The target is a rhodanese-related sulfurtransferase from Mucilaginibacter.

Target sequence: MSLLTELLLSPGTVVVDVRSPEEFNSGHAEASINIPLNELNTRLEELKQMKNIILCCASGMRSQMASQLLKQYGIDCCDGGSWVTIKNYSMN

Starting nanobody, numbered sequentially along the chain: QLQLVESGGGLVQAGGSMRLSCAASGSVSGYLMGWHRQAPGKQRELVAAIFGGLTAYDDSVKGRFTISRDNTKNTVYLQMNSLKVEDTAVYYCARDDMSPRGLDYWGQGTQVTVSS

A model of the two together, with the target as the first chain:
């Protein structure tokens, strides 16, 4: 079982989708929340309250940047890659 | 169709510096622009990214590499200082297409070789 899969099963884990609101509204993993990449630095206090953060996006590029950005602010997180992959774990 | 062309790679001794350029055939403003690298036998990894006023770096290059862009020239740069042998890789420029389809654009890559 991968670290990502273990975190998805952990109580209190929050999946943060960093895509645009338009992309999020077109389809997203269940129970995920949308915080667009360009808003992460303005919502740091909210993010610090989360126990386990899994970041996702469309292709994995934005979630990689988001992961590095949150690390720069001292916030632990996991890069979950594509939201489709996260959704598929939840359905299977 | 957006084209990204990297240049500036080559051979450099450890401790040296090198600047990579990524010329885009369209806008780089308003998009996530990134530099990735792939060393032999390794997966491609994000090295540095720029989006709006935000920049982010992999821990292994922080303090040594700087990403920047010139929106009027549609060009993104990677200044690499204090180069190490482990920085040897093919470096790729990429743009996140920022669309529901999630398609990205990638350059062909430029080789950077750091010799001891």

All structures here are computed, so every effect on binding is a prediction, not a measurement.

## Mutant 1: positions 32 and 56

The binder's Leu32 rests against target Met61, Arg62 and Met65, and its Ala56 against target Met65, Gln68 and Leu69. Is changing leucine 32 to isoleucine and alanine 56 to valine harmful or helpful to the complex?

Very harmful, by prediction, so the starting design remains the running best. No reliable bound structure emerges. Both new side chains branch next to the backbone, which may fit poorly against the target's helix.

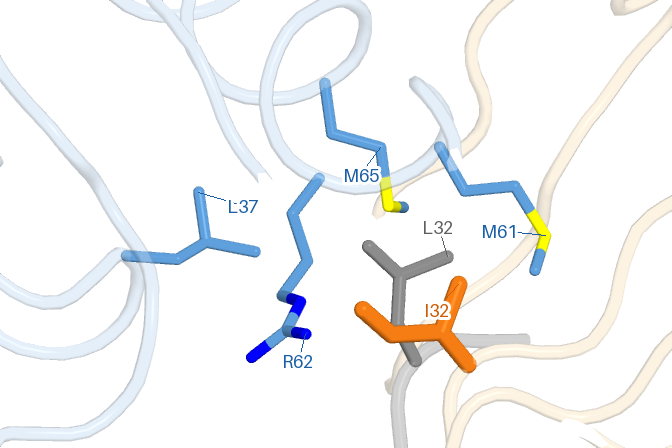
Leucine 32 to isoleucine, with the old side chain gray, the new one orange, and target Leu37, Met61, Arg62 and Met65 blue. Dashes in these pictures mark polar contacts in a single prediction; the description keeps to bonds found in a majority of the models.

## Mutant 2: positions 49 and 55

In CDR2, Ala49 touches target Met65, and the backbone of Thr55 hydrogen-bonds to target Gln72. Does changing alanine 49 to isoleucine and threonine 55 to leucine improve on the running best?

No, it is predicted to be a long step backward. The binder cannot be placed with confidence. Isoleucine may crowd target Met65, though either edit could be responsible.

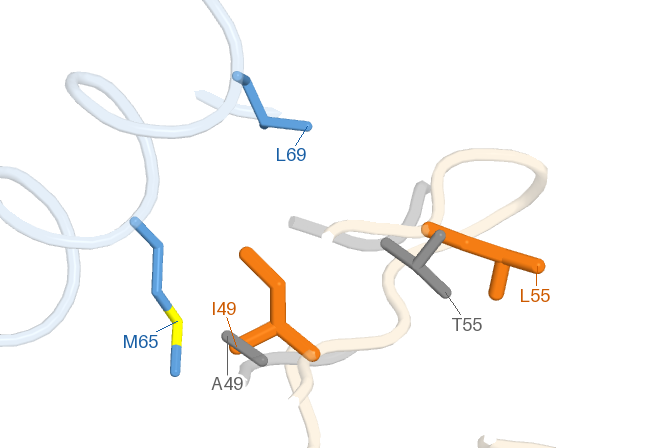
Alanine 49 to isoleucine and threonine 55 to leucine, with target Met65 and Leu69.

## Mutant 3: positions 51 and 98

Binder Phe51 lies against target Leu37, Asn38 and Met65, and binder Met98 against target Arg62. Does changing phenylalanine 51 to tyrosine and methionine 98 to glutamate make the association less stable?

No, the modelled association becomes more stable, and both edits are kept. Tyr51 preserves the ring's contacts, while Glu98 forms a salt bridge with target Arg62. That attraction may outweigh repulsion from nearby target Glu23, although tyrosine could also contribute.

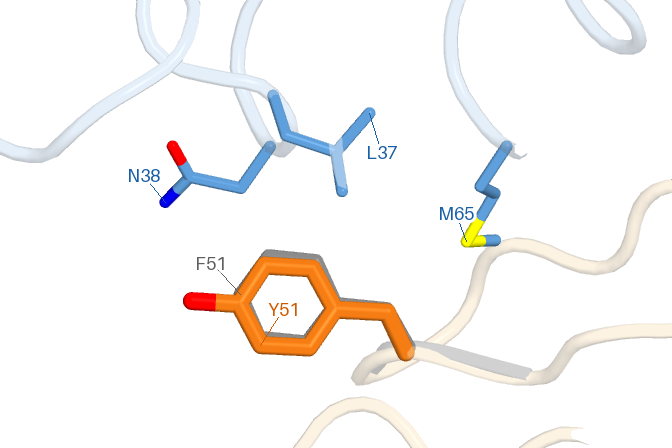
Phenylalanine 51 to tyrosine, with target Leu37, Asn38 and Met65.

## Mutant 4: positions 51 and 104

Binder Tyr51 meets target Leu37, Asn38 and Met65; binder Asp104 touches target Met61 and hydrogen-bonds to target Ser59. How does changing tyrosine 51 to aspartate and aspartate 104 to asparagine affect affinity?

It lowers predicted affinity, and neither edit stays. Asp51 loses target Asn38, Asn104 loses the hydrogen bond, and the salt bridge from binder Glu98 disappears. A short, charged side chain probably covers this largely nonpolar patch less well than a ring.

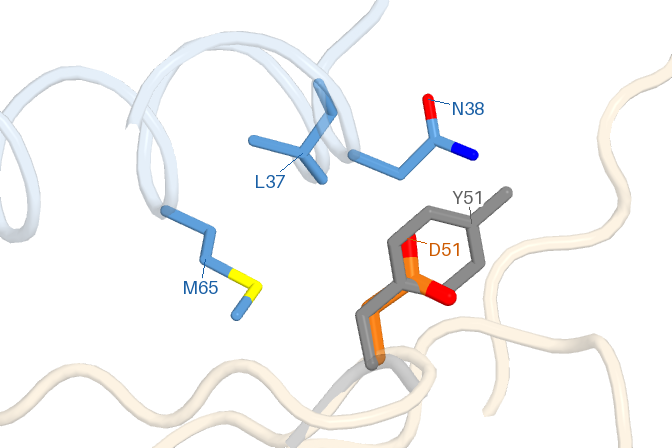
Tyrosine 51 to aspartate, with target Leu37, Asn38 and Met65.

## Mutant 5: positions 32 and 56

Binder Leu32 contacts target Met61, Arg62 and Met65, while binder Ala56 contacts target Met65, Gln68 and Leu69. Would changing leucine 32 to tyrosine and alanine 56 to leucine disrupt binding?

No, predicted binding improves, and this becomes the running best. Both positions keep their partners. Binder Tyr51 now also reaches target Arg62, and binder Leu54 reaches target Leu37 and Met65. The larger side chains may fill space along the helix and settle their neighbors against it.

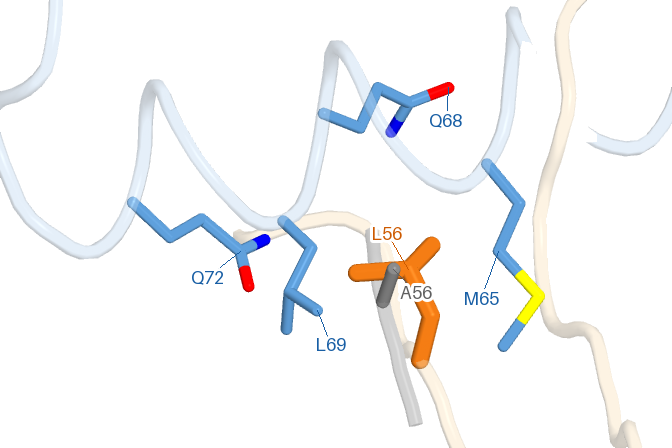
Alanine 56 to leucine, with target Met65, Gln68, Leu69 and Gln72.

## Mutant 6: positions 58 and 96

Binder Asp58 grazes target Gln68 and Gln72. Binder Asp96 lies against target Met61, hydrogen-bonds to target Ser59 and forms a salt bridge with target Arg62. Does changing aspartate 58 to asparagine and aspartate 96 to tryptophan harm or help the complex?

It greatly harms the modelled complex, and both edits are dropped. No dependable arrangement is found. Tryptophan is bulky and cannot form the salt bridge, making it the likelier cause.

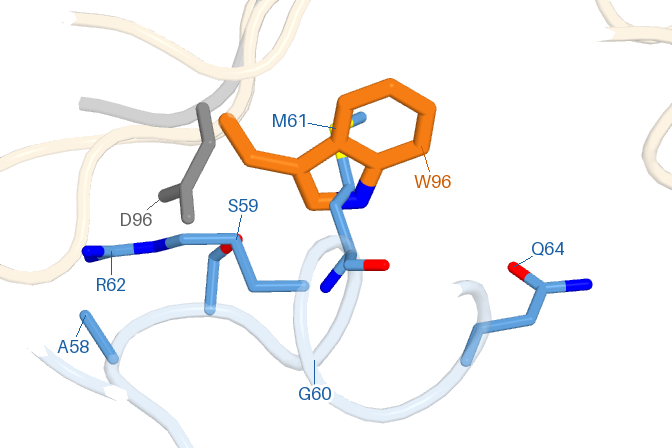
Aspartate 96 to tryptophan, overlaid on the earlier design's pose, with target Ser59, Met61 and Arg62.

## Mutant 7: positions 54 and 103

Binder Leu54 covers target Leu37, Met65 and Leu69, whereas binder Leu103 only brushes target Ser59. Is a mutant with leucine 54 to glycine and leucine 103 to isoleucine an improvement?

No, it is computed to be far worse than the running best. Neither new residue holds a steady contact; binder Leu46 also loses target Gln68, and binder Tyr51 loses target Arg62. Glycine probably uncovers the hydrophobic patch and may loosen CDR2.

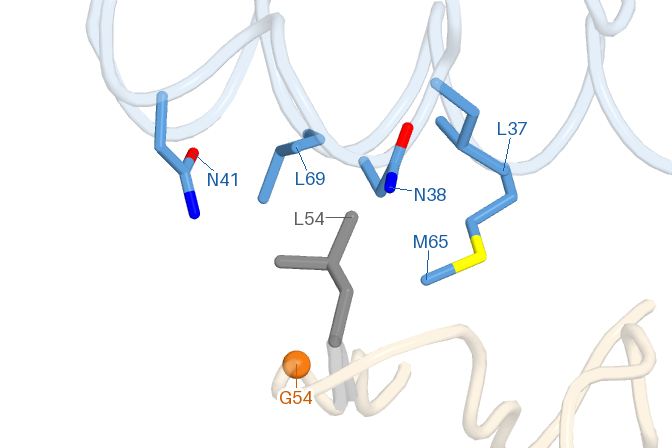
Leucine 54 to glycine, with target Leu37, Met65 and Leu69.

## Mutant 8: positions 97 and 103

In CDR3, Asp97 scarcely reaches target Ala58 and Arg62, and Leu103 skims target Ser59. Does changing aspartate 97 to tyrosine and leucine 103 to valine make the association less stable?

Yes, predicted stability falls sharply, so the running best stands. Neither replacement engages the target steadily. Binder Leu46 loses target Met65, and binder Leu54 trades target Met65 and Leu69 for Asn38. Local contacts do not explain the loss; a changed loop shape might.

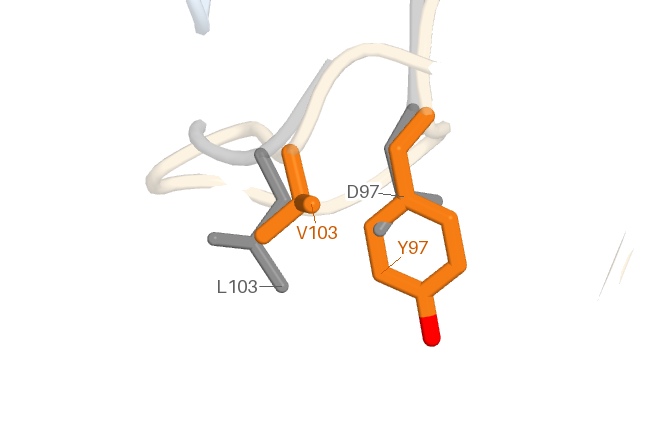
Aspartate 97 to tyrosine and leucine 103 to valine, with no target residue near enough to draw.

## Mutant 9: positions 56 and 100

Binder Leu56 nestles against target Met65, Gln68 and Leu69, and binder Pro100 lightly touches target Trp83 and Val84. What does changing leucine 56 to glutamine and proline 100 to glutamate do to affinity?

It is expected to lower it greatly, and the mutant is set aside. Its placement is too uncertain to assign contacts. Polar glutamine may suit the mostly hydrophobic patch poorly, and losing proline may relax CDR3.

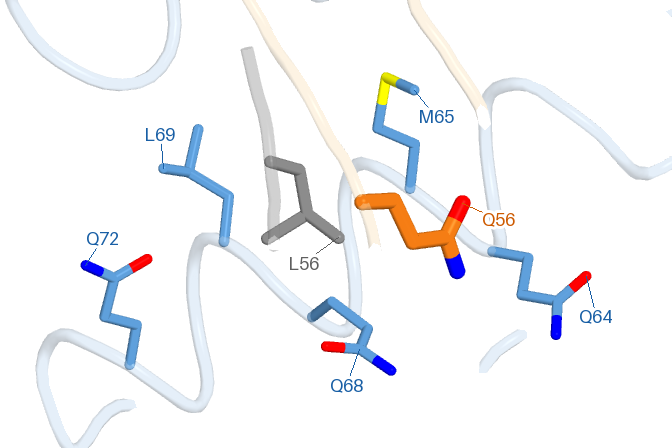
Leucine 56 to glutamine, with target Met65, Gln68 and Leu69.

## Mutant 10: positions 56 and 96

Binder Leu56 meets target Met65, Gln68 and Leu69; binder Asp96 engages target Ser59, Met61 and Arg62. Would changing leucine 56 to tyrosine and aspartate 96 to lysine disrupt binding?

Yes, predicted binding is severely disrupted, and neither edit is kept. No trustworthy complex results. Lysine would put a positive charge beside target Arg62, plausibly turning attraction into repulsion, and tyrosine may be too large for its site.

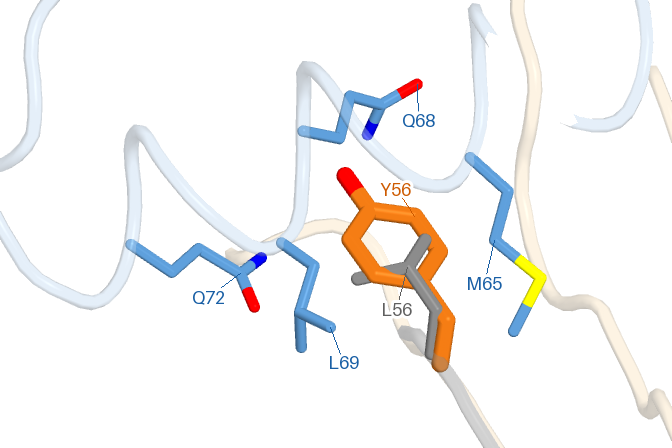
Leucine 56 to tyrosine, overlaid on the earlier design's pose, with target Met65, Gln68 and Leu69.

## Mutant 11: positions 52 and 54

Binder Gly52 has no lasting target contact, while binder Leu54 touches target Leu37, Met65 and Leu69. Is changing glycine 52 to alanine and leucine 54 to valine harmful or helpful?

Helpful, by prediction, and both edits join the running best. Ala52 and Val54 both meet target Asn38, and valine keeps target Leu37 and Met65 but not Leu69. Binder Tyr51 leaves target Asn38 and hydrogen-bonds to target Arg62, against which binder Asp96 now sits less closely. Together the edits may give CDR2 a snugger fit.

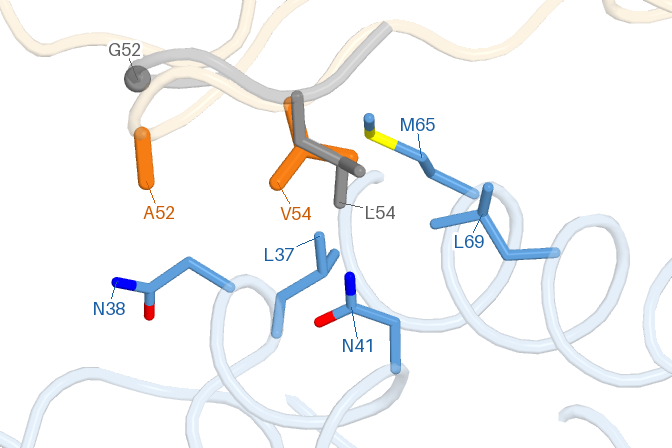
Leucine 54 to valine and glycine 52 to alanine, with target Leu37, Asn38, Met65 and Leu69.

## Mutant 12: positions 52 and 98

Binder Ala52 touches target Asn38. Binder Glu98 lies near target Glu23 and against target Arg62, now without a salt bridge. Does changing alanine 52 to tyrosine and glutamate 98 to leucine improve on the running best?

No, predicted binding is about on par, and the edits are not adopted. Tyr52 keeps target Asn38 and binder Tyr51 regains it, but Leu98 hardly reaches the target. Binder Val54 loses target Leu37, and binder Asp58 and Asp96 lose hydrogen bonds to target Gln68 and Ser59, respectively. Relief of charge repulsion may offset these losses.

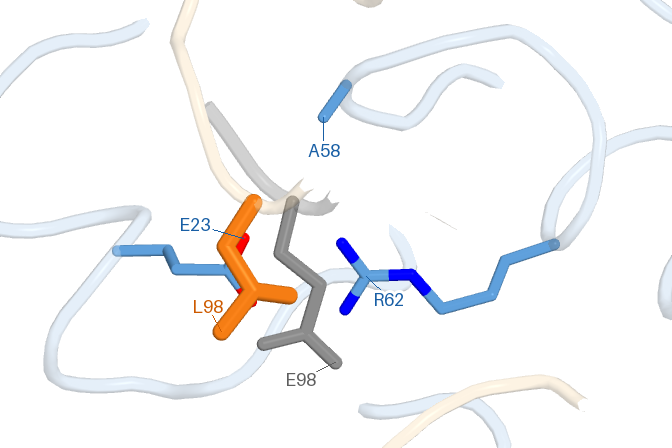
Glutamate 98 to leucine, with target Glu23, Ala58 and Arg62.

## Mutant 13: positions 51 and 100

Binder Tyr51 presses on target Leu37, Arg62 and Met65, hydrogen-bonding to the arginine; binder Pro100 grazes target Trp83 and Val84. Does changing tyrosine 51 to glutamine and proline 100 to tyrosine destabilize the association?

Yes, the computed association is much less stable, and the running best holds. Gln51 touches only target Arg62, Tyr100 finds no steady partner, and binder Asp58 loses its bond to target Gln68. Losing the ring's hydrophobic cover probably contributes.

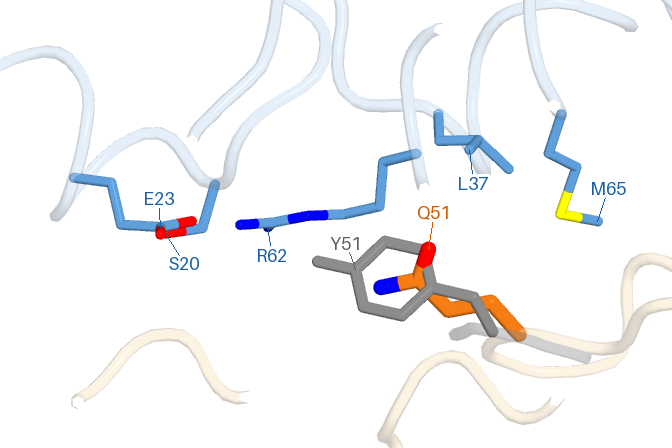
Tyrosine 51 to glutamine, with target Leu37, Arg62 and Met65.

## Mutant 14: positions 56 and 104

Binder Leu56 contacts target Met65, Gln68 and Leu69, and binder Asp104 rests on target Ser59 and Met61. How does changing leucine 56 to alanine and aspartate 104 to asparagine affect affinity?

Predicted affinity drops steeply, so both edits are discarded. Ala56 loses target Gln68, Asn104 loses target Ser59, and binder Asp58 and Asp59 lose hydrogen bonds to target Gln68 and Gln72. Alanine may be too short to support this edge of the interface.

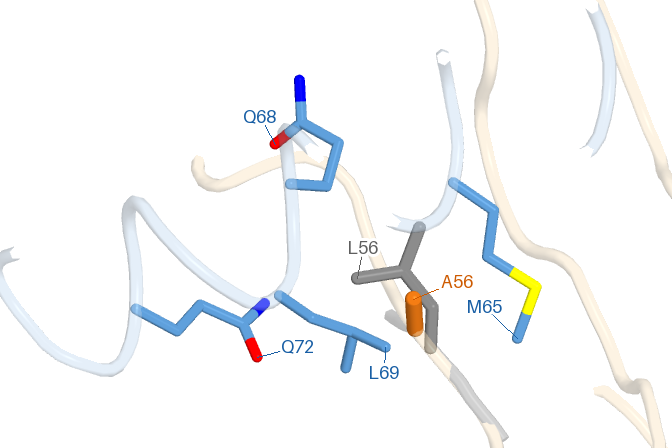
Leucine 56 to alanine, with target Met65, Gln68, Leu69 and Gln72.

## Mutant 15: positions 32 and 98

Binder Tyr32 spans target Met61, Arg62 and Met65, while binder Glu98 touches target Arg62 near target Glu23. Would changing tyrosine 32 to arginine and glutamate 98 to aspartate disrupt binding?

Yes, modelled binding suffers badly, and the running best is unchanged. The bound arrangement is uncertain. The new arginine may be repelled by target Arg62 and poorly matched to the methionines.

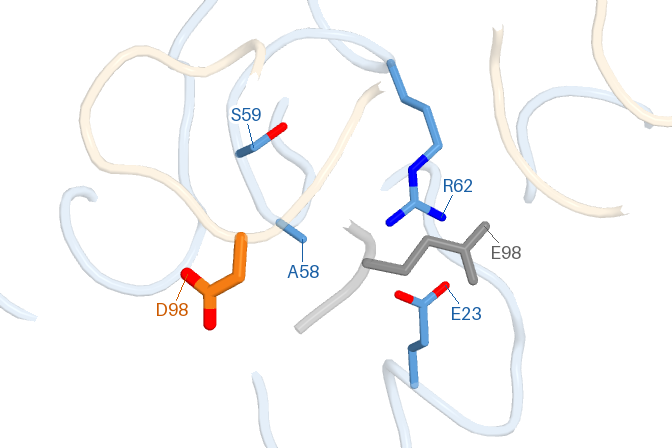
Glutamate 98 to aspartate, overlaid on the earlier design's pose, with target Glu23 and Arg62.

## Mutant 16: positions 94 and 95

Binder Ala94 sits against target Met61, which binder Arg95 just brushes. Is changing alanine 94 to leucine and arginine 95 to methionine harmful or helpful?

Harmful, according to the prediction, and neither is retained. Leu94 still meets target Met61, but Met95 has no stable contact. Binder Trp106 loses target Met61, binder Leu46 loses target Met65, and binder Asp58 loses its hydrogen bond. Leucine may wedge the surfaces apart.

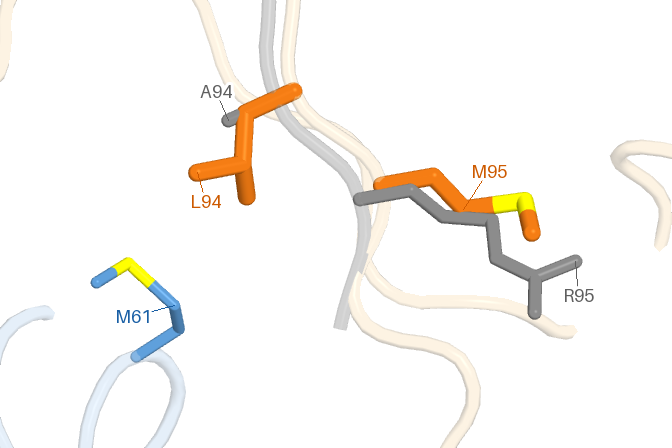
Alanine 94 to leucine and arginine 95 to methionine, with target Met61.

## Mutant 17: positions 94 and 100

Binder Ala94 touches target Met61, and binder Pro100 skims target Trp83 and Val84. Is a mutant with alanine 94 to leucine and proline 100 to valine an improvement?

No, it is a large predicted setback and is not carried forward. No convincing bound structure appears. Both mutants carrying Leu94 fare worse, which suggests crowding at target Met61, and removing proline may add to the cost.

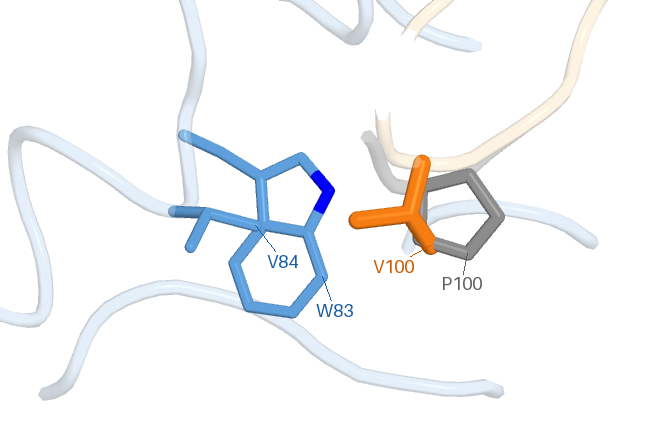
Proline 100 to valine, with target Trp83 and Val84.

## Mutant 18: positions 56 and 98

Binder Leu56 lies on target Met65, Gln68 and Leu69, and binder Glu98 on target Arg62, near target Glu23. Does changing leucine 56 to alanine and glutamate 98 to glutamine make the association less stable?

Yes, it is predicted to be far less stable, and the edits are rejected. Gln98 keeps target Arg62, but Ala56 loses target Gln68. Binder Leu46 loses target Met65, and binder Asp58 and Asp96 lose hydrogen bonds. Since position 98 tolerates uncharged leucine in mutant 12, alanine is the likelier cause.

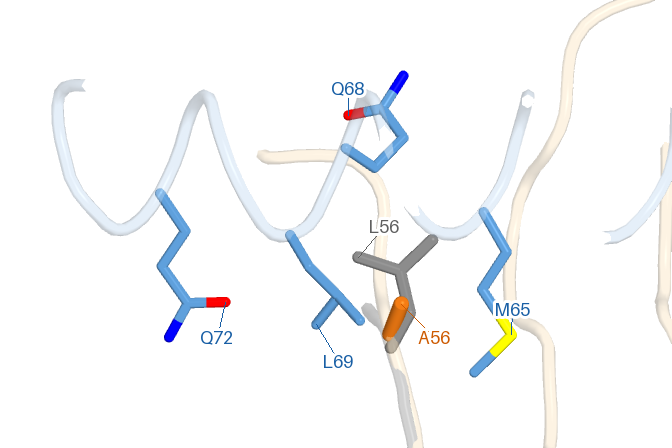
Leucine 56 to alanine, with target Met65, Gln68, Leu69 and Gln72.

## What the predictions favor

The best design overall is mutant 11, predicted to bind far better than the start. It carries Tyr51 and Glu98 from mutant 3, Tyr32 and Leu56 from mutant 5, and its own Ala52 and Val54.

Final sequence: QLQLVESGGGLVQAGGSMRLSCAASGSVSGYYMGWHRQAPGKQRELVAAIYAGVTLYDDSVKGRFTISRDNTKNTVYLQMNSLKVEDTAVYYCARDDESPRGLDYWGQGTQVTVSS

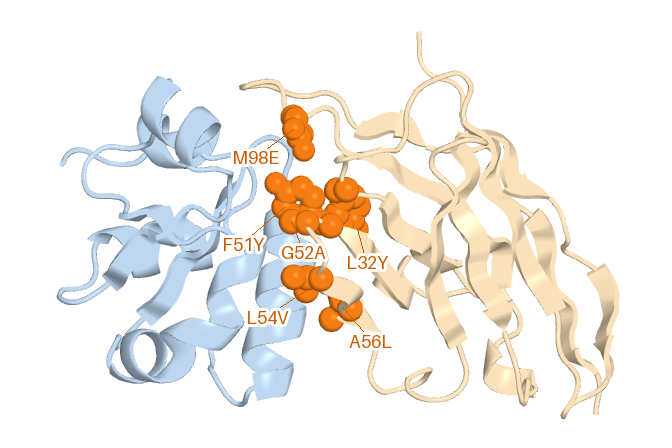
The final complex, with the target pale blue, the binder pale orange and side chains that differ from the start as orange spheres.

Because the edits come in pairs, preferences at single positions are inferences. The predictions favor close hydrophobic cover of target Leu37, Met61, Met65 and Leu69. On the binder, that means aromatic rings at 32 and 51, a compact nonpolar side chain at 54 and leucine at 56. Small alanines suit 49 and 94, with framework Leu46 and Trp106 completing the cover of the methionines.

Around this core, they favor binder Asp96 pairing with target Arg62 and Ser59, binder Asp104 beside target Ser59, and hydrogen bonds from binder residues 57 to 59 to target Gln68 and Gln72. Binder positions 52 and 98 appear more tolerant.

They disfavor positive charge at binder positions 32 and 96, added bulk at 49, 94 and 96, loss of the ring at 51, glycine at 54, and smaller, polar or aromatic replacements for Leu56. Binder Pro100 and Leu103 also seem best left alone: despite their slight contact, every mutant that alters either is predicted to bind far worse.